# Side-chain swaps in a minibinder for the chaperone NapD

The target is the chaperone NapD from Nitratidesulfovibrio.

Target sequence: MAIAGILVQTDADAAEAVWTRLAVDPRIAEVQRAEVPGRMVAVLEAESDRMEQEFKRLAAWEGVLSVDLAYLTYEDELADGGSIKCPPWERKHRSA

Starting binder sequence: SRARRYMMRLLNNLKKYGTNKEVAKYLSSEAFLLFFEVLSKEMGISKKAERKLKRLIKRIEENKGEPDPELDREIDEFIKDIMSQ

Here is the predicted structure of the unmutated complex.
């Protein structure tokens, strides 16, 4: 299980719709608005090997411009010292 | 509280950000700062803390993972200060 703090940026017109979707998404443990419209911070929880798919899923939502990583914690890796994992950003080969 | 738990997780990544180039490559300083801003408001932490964090992040990025005991000490002191509130 991994826990990611993320920044979600949206089109101004889509901010309310994305906010509502994040608030009810089962993988989103917390979501709050930043002061700047169209920017939200959230806590994403998923299996470590599913985290990249969750980022892609959120980034594909209508009106979402980007999903950026603020922090990453691996619960089941405390014995391993929280070593580096391969984040989604290395997988940009399939962008449009 | 939830805010304090999330803040501890966020700040633990601050040390990783400054000492591990692979982690620094994937973490966004903009996302980190906005997450800190949201949590600090919920915890009632002053805006001075945000300015200090911005300076620390800038020094961490400029340091490029080189050893800097003074920077490490400043990061530890910052974390202690925030979590003592």
């Amino acid at each position: 299980m991994a826990i990611a703090g993320i920044l979600v940026q949206t089109d101004a017109d889509a901010a309310e719709a994305v906010w509502t979707r994040l608030a009810v998404d089962p993988r989103i443990a917390e979501v709050q608005r930043a002061e700047v419209p169209g920017r939200m911070v959230a806590v994403l929880e998923a299996e470590s090997d599913r985290m990249e798919q969750e980022f892609k899923r959120l980034a594909a939502w209508e009106g979402v411009l980007s999903v950026d990583l603020a922090y990453l914690t691996y619960e089941d890796e405390l014995a391993d010292g929280g070593s580096i994992k391969c984040p989604p950003w290395e997988r940009k080969h399939r962008s449009a | 509280s939830r805010a304090r738990r999330y803040m501890m997780r966020l700040l633990n990544n601050l040390k990783k950000y400054g000492t591990n180039k692979e982690v620094a490559k994937y973490l966004s300083s903009e996302a980190f700062l906005l997450f800190f801003e949201v949590l600090s408001k919920e915890m009632g932490i002053s805006k001075k803390a945000e300015r200090k964090l911005k300076r620390l992040i800038k020094r961490i990025e400029e340091n490029k993972g080189e050893p800097d005991p003074e920077l490490d000490r400043e990061i530890d002191e910052f974390i202690k200060d925030i979590m003592s509130q």

Every structure and binding outcome here is a computed prediction, with no measurement behind it.

## Candidate 1

The swap is F to M at position 35, in the binder's third helix, where the ring lies against the target's G5, V41, A42, A70 and Y71. Computed binding goes down. M35 still reaches G5, V41 and Y71 but loses A42 and A70. Glycine and alanine leave room on a strand surface, and a slender methionine probably fills it less well than a ring. The starting design remains the running best.

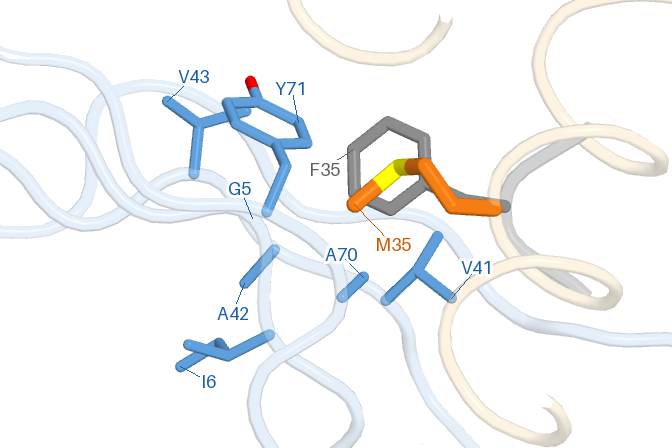
F to M at position 35 near the target's G5, V41, A42, A70 and Y71, with the old side chain gray, the new one orange and target residues blue. Throughout, dashed lines are the polar contacts of just the one model drawn; some don't hold up in repeat predictions, and the text doesn't count them.

## Candidate 2

Next is Y to M at position 26, in the second helix. The tyrosine rests against the target's P87, W89 and E90. The swap is predicted to be strongly deleterious, and no reliable bound arrangement emerges. Aromatic rings stack well on proline and tryptophan, and methionine may be a poor substitute against this target loop.

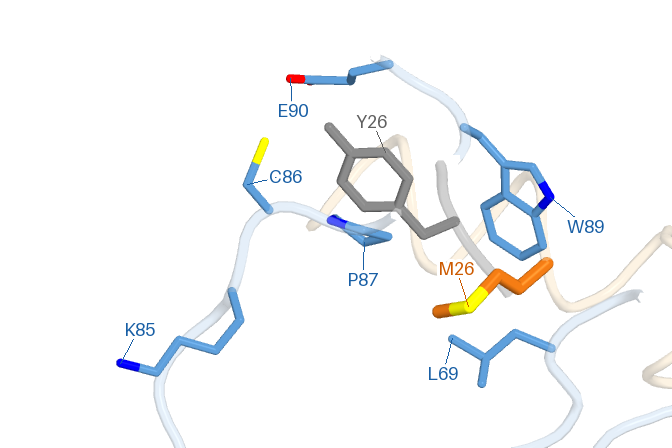
Y to M at position 26, overlaid on the earlier pose, with the target's P87, W89 and E90.

## Candidate 3

This candidate makes the swap F to L at position 35, replacing the ring that covers the target's G5, V41, A42, A70 and Y71. Computed binding falls sharply, leaving the binder's placement uncertain. Hydrophobicity alone is evidently insufficient. Methionine can flex into part of the ring's space, which the shorter, branched leucine may be unable to do.

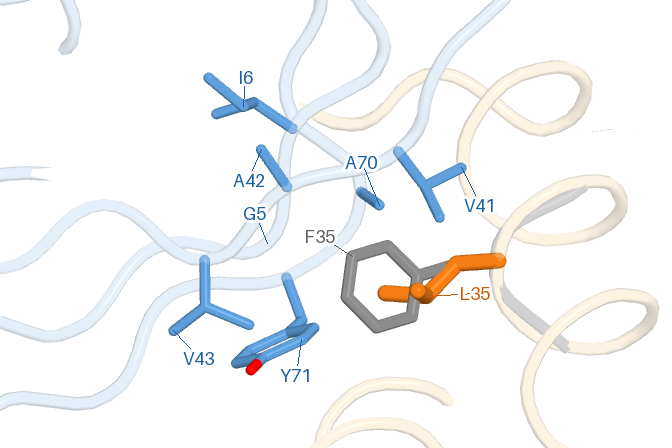
F to L at position 35, overlaid on the earlier pose, with the target's G5, V41, A70 and Y71.

## Candidate 4

In the fourth helix, K to L at position 47 replaces a lysine that forms a salt bridge with the target's E35. The swap is predicted to be neutral and is not kept. L47 makes no lasting contact with the target. The bridge seems to add little, as is common for charge pairs exposed to water.

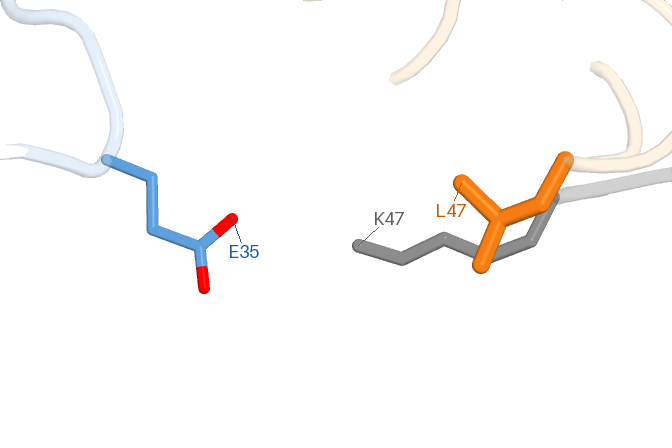
K to L at position 47, with the target's E35.

## Candidate 5

Here the swap is E to H at position 22, a second-helix residue with no persistent target contact. It is computed to be highly unfavorable, and the complex cannot be modelled with confidence. The contacts do not explain this result.

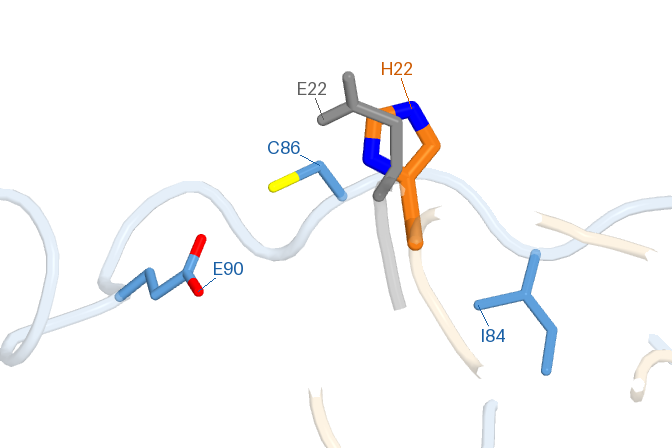
E to H at position 22, with the target's I84, C86 and E90.

## Candidate 6

Three swaps come together: R to P at position 2, E to V at position 30 and F to L at position 35. The binder's R2 pairs with the target's E30, the binder's own E30 pairs with the target's R39, and F35 covers the patch around the target's G5.

Computed binding drops steeply, with no dependable model of the complex. Leucine at 35 did as much alone, so the effects of the other two swaps cannot be read from this candidate.

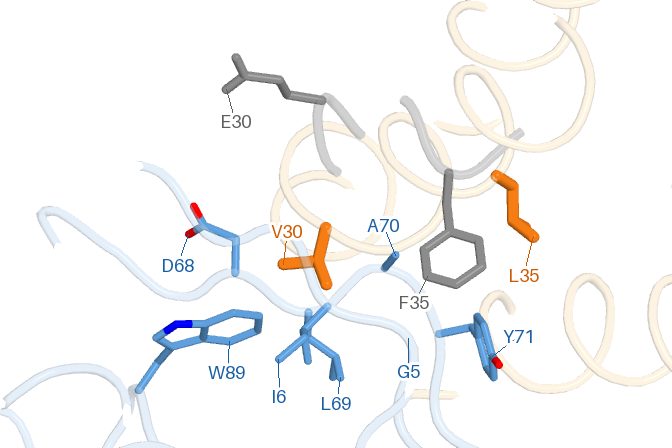
F to L at position 35 and E to V at position 30, overlaid on the earlier pose, with the target's G5, D68, A70 and Y71.

## Candidate 7

With A to H at position 31, an imidazole ring replaces a third-helix methyl group that sits against the target's L7, D68 and A70. The prediction is strongly deleterious, and the binder finds no convincing placement. The helix probably lies so close to the target's strands here that a larger side chain pushes them apart.

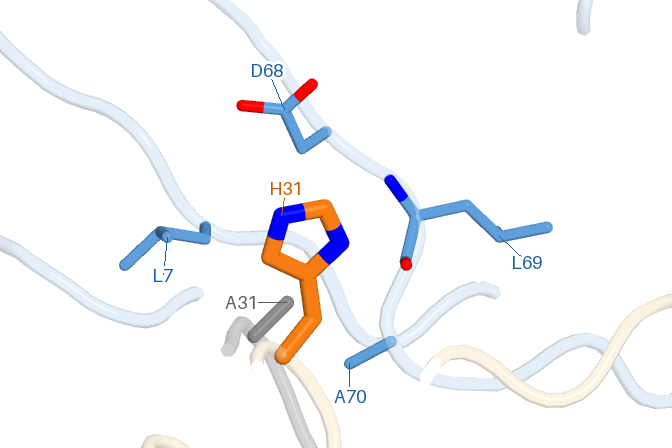
A to H at position 31, with the target's L7, D68, L69 and A70.

## Candidate 8

The swap E to D at position 30 shortens the binder residue that forms a salt bridge with the target's R39. Computed binding stays about level, and the running best is unchanged. D30 has no steady partner, and the binder's K47 also loses its bridge to the target's E35. Neither pair appears essential.

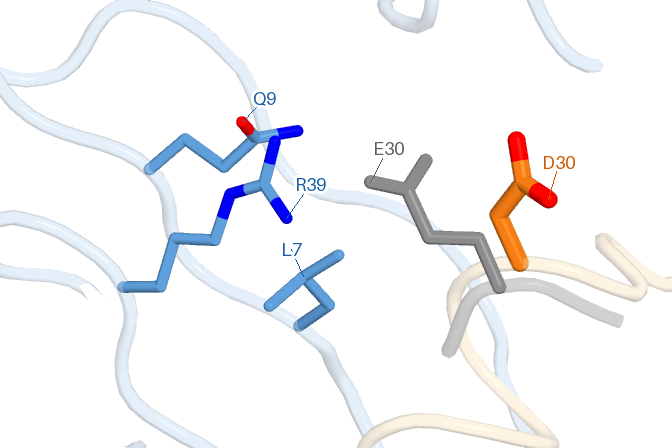
E to D at position 30, with the target's L7, Q9 and R39.

## Candidate 9

This candidate combines L to G at position 27, S to P at position 29 and E to R at position 42. L27, in the loop before the third helix, touches the target's L69 and Y71. S29 has no regular contact, and E42 hydrogen-bonds to the target's Q32.

The set is computed to be very unfavorable and yields no trustworthy pose. Glycine removes a hydrophobic side chain, proline restricts the backbone and arginine reverses a charge. Any of these could be responsible.

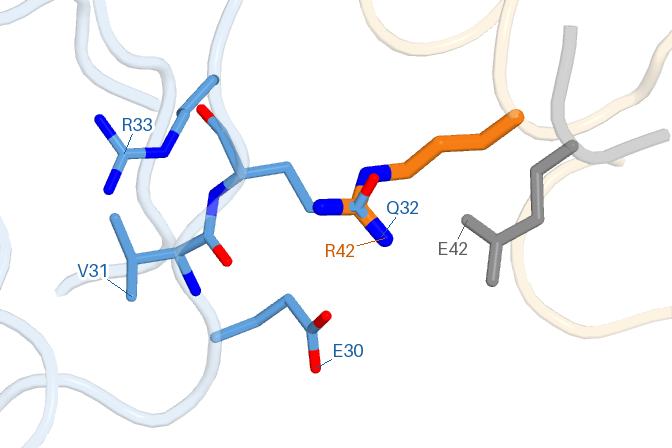
E to R at position 42, overlaid on the earlier pose, with the target's E30, V31, Q32 and R33.

## Candidate 10

In the third helix, E to D at position 37 shortens an acid that lies near another, the target's E35. The predicted effect is neutral, so the swap is set aside. D37 is still close to that like charge, and any repulsion presumably remains. Elsewhere, the binder's N13 gains packing on the target's L72, while K47 loses its salt bridge.

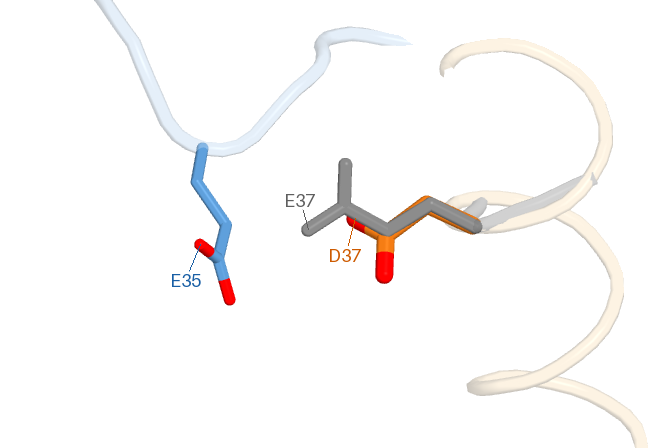
E to D at position 37 near the target's E35, with the old binder overlaid on the new pose.

## Candidate 11

Now comes F to M at position 32, where the third-helix ring only grazes the target's A70. Computed binding goes up, and this becomes the running best.

M32 settles against A70. The binder's R9, L10 and S28 also gain packing on the target's I3, A70 and D68, respectively. A flexible side chain probably lets this part of the binder seat more closely. The same exchange hurt at position 35, where the ring was already well packed.

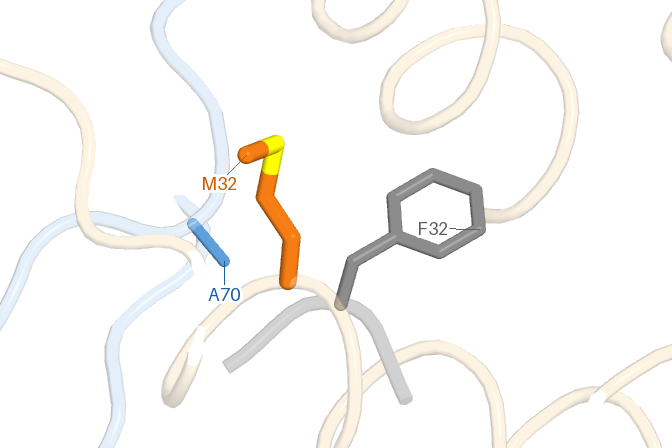
F to M at position 32, with the target's A70.

## Candidate 12

The swaps are K to Q at position 16, S to N at position 28 and M to F at position 32. In the running best, the first-helix K16 pairs with the target's E77 and touches I84. The binder's S28 rests on the target's D68 and shares a backbone hydrogen bond with L69, while M32 packs against A70.

Together they are predicted to be deleterious, and none is kept. Q16 only brushes the target's S83, N28 scarcely meets D68 and L69, and F32 again grazes A70. Undoing the methionine plausibly contributes, although the three effects cannot be separated.

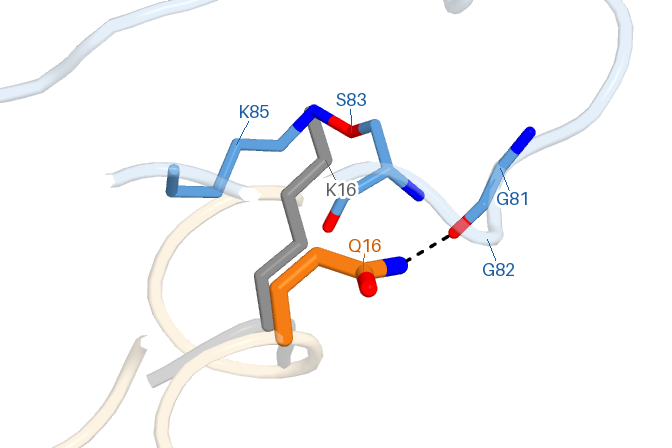
K to Q at position 16 near the target's G81, G82, S83 and K85, with the old binder overlaid on the new pose.

## Candidate 13

The swap K to I at position 41 replaces a third-helix lysine that bridges to the target's E35. Computed binding hardly moves, and the lysine stays. I41 makes only glancing contact with E35. As at position 47, a single salt bridge to this loop residue seems dispensable.

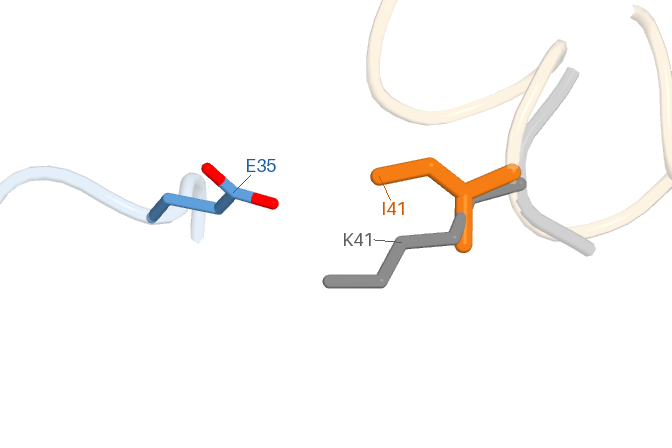
K to I at position 41, with the target's E35.

## Candidate 14

In the first helix, Y to R at position 6 replaces a ring that lies on the target's E30 and V43. The swap is computed to be favorable and joins M32 in the running best.

R6 retains that packing and adds a salt bridge to the target's E30. Arginine likely suits this mixed surface because its hydrocarbon stem can cover the valine while its charged tip meets the acid. The binder's R9 also shifts from the target's I3 to T73.

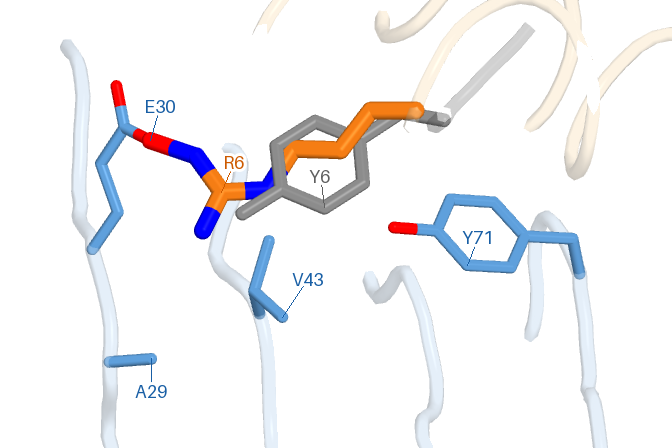
Y to R at position 6, with the target's A29, E30, V43 and Y71.

## Candidate 15

This candidate carries R to Y at position 6, R to I at position 9 and A to Q at position 31. R6 contacts the target's E30 and V43, R9 lies on Y71 and T73, and A31 fits against L7, D68 and A70.

Computed binding goes down a long way, and no well-defined complex is predicted. Crowding at 31 is a reasonable suspect, given the histidine result, but the reversal at 6 and the isoleucine at 9 may share the blame.

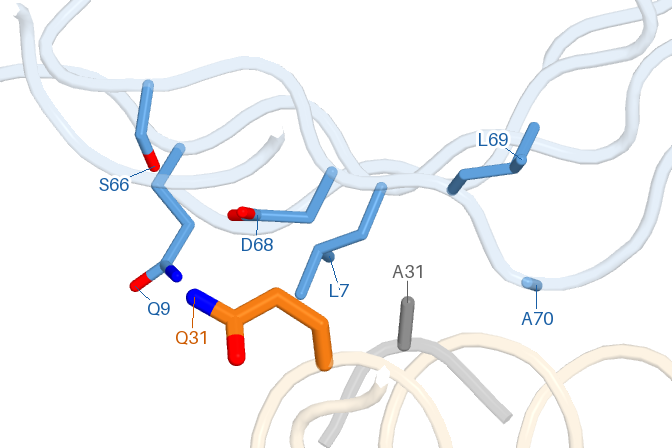
A to Q at position 31, overlaid on the earlier pose, with the target's L7, D68, L69 and A70.

## Candidate 16

The swap Y to F at position 26 removes only the hydroxyl from a ring that, in the running best, leans on the target's W89. It is predicted to be severely deleterious, with the binding pose left unresolved. Since methionine also fared badly, the position seems to need tyrosine specifically. The contacts do not reveal why the hydroxyl should matter.

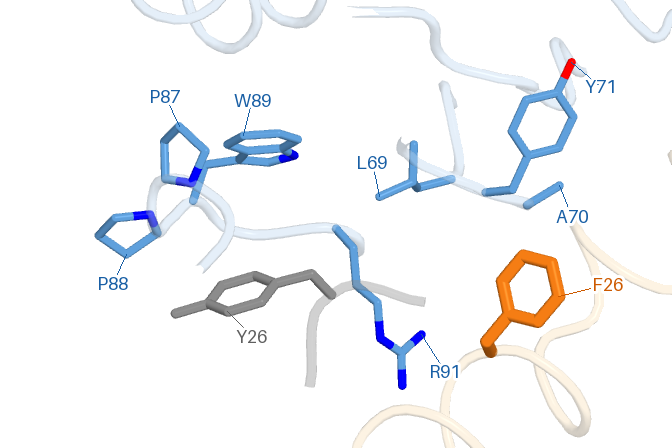
Y to F at position 26, overlaid on the earlier pose, with the target's P87, P88, W89 and R91.

## Candidate 17

Next, E to R at position 30 reverses the charge of a binder residue that now touches the target's L7, hydrogen-bonds to Q9 and pairs with R39. The result is computed to be strongly unfavorable, and the binder has no secure placement. Aspartate lost the bridge without penalty, so the likelier problem is a bulky positive group facing the target's R39.

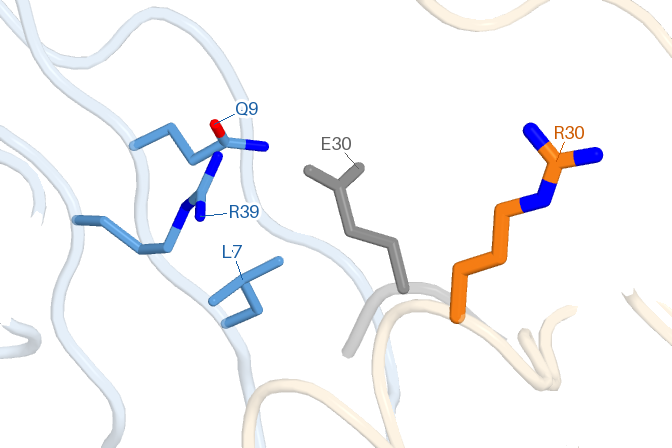
E to R at position 30, with the target's L7, Q9 and R39.

## Candidate 18

The swaps are R to H at position 9, L to E at position 34 and R to K at position 55. R9 lies on the target's Y71 and T73, L34 touches L7, and the fourth-helix R55 has no consistent target contact.

Computed binding goes up, and all three are carried forward. H9 keeps the packing on Y71 and T73, while K55 remains out of contact. E34 still touches the target's L7 and adds a salt bridge to R39. That new pair is a plausible source of the gain, but no swap is tested alone.

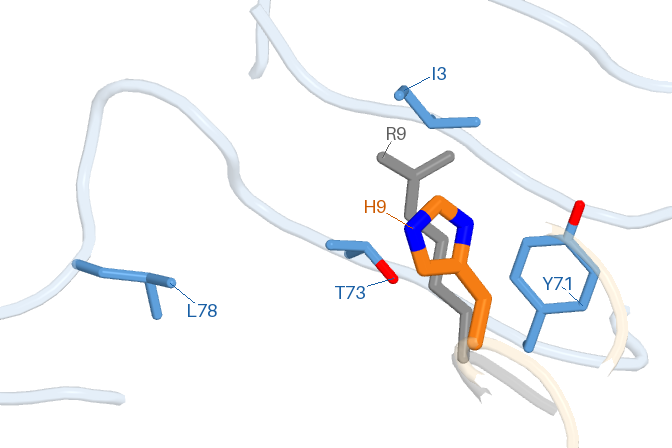
R to H at position 9, with the target's I3, Y71, T73 and L78.

## The overall best design

Candidate 18 is the best overall, with R6, H9, M32, E34 and K55 as its changes from the start. Its predicted binding is far better than that of the starting design, and its interface is modelled with confidence.

Final binder sequence: SRARRRMMHLLNNLKKYGTNKEVAKYLSSEAMLEFFEVLSKEMGISKKAERKLKKLIKRIEENKGEPDPELDREIDEFIKDIMSQ

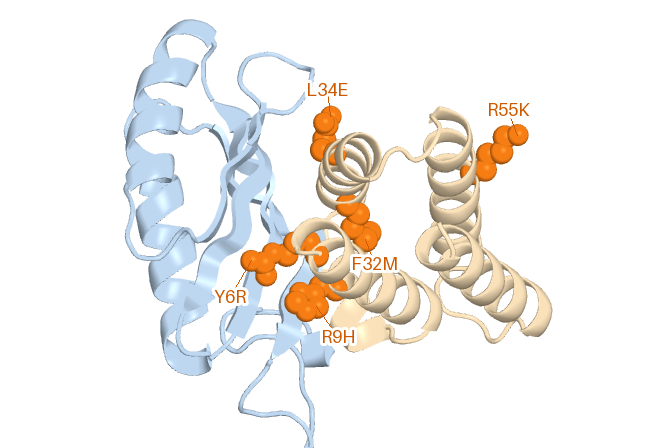
The final complex, with the target pale blue, the binder pale orange and side chains that differ from the start as orange spheres.

## What this target wants from a binder

The predictions favor a third helix fitted closely to the target's strands. That means phenylalanine at binder position 35 over the target's G5, V41 and A70, a small alanine at 31, and a flexible methionine at 32 against A70. Tyrosine is preferred at 26, beside the target's P87 loop. The binder's L10, N13, L27 and S28 support the interface along the target's L69 to L72, though none is varied alone.

Around this core, the predictions favor complementary charges: arginine at binder position 6 facing the target's E30, and acids at 30 and probably 34 facing the target's R39. The lysines at 41 and 47 can each be replaced with little computed effect.

The changes to avoid are methionine or leucine at 35, bulk at 31, methionine or phenylalanine at 26, arginine at 30 and, for reasons the contacts leave open, histidine at 22.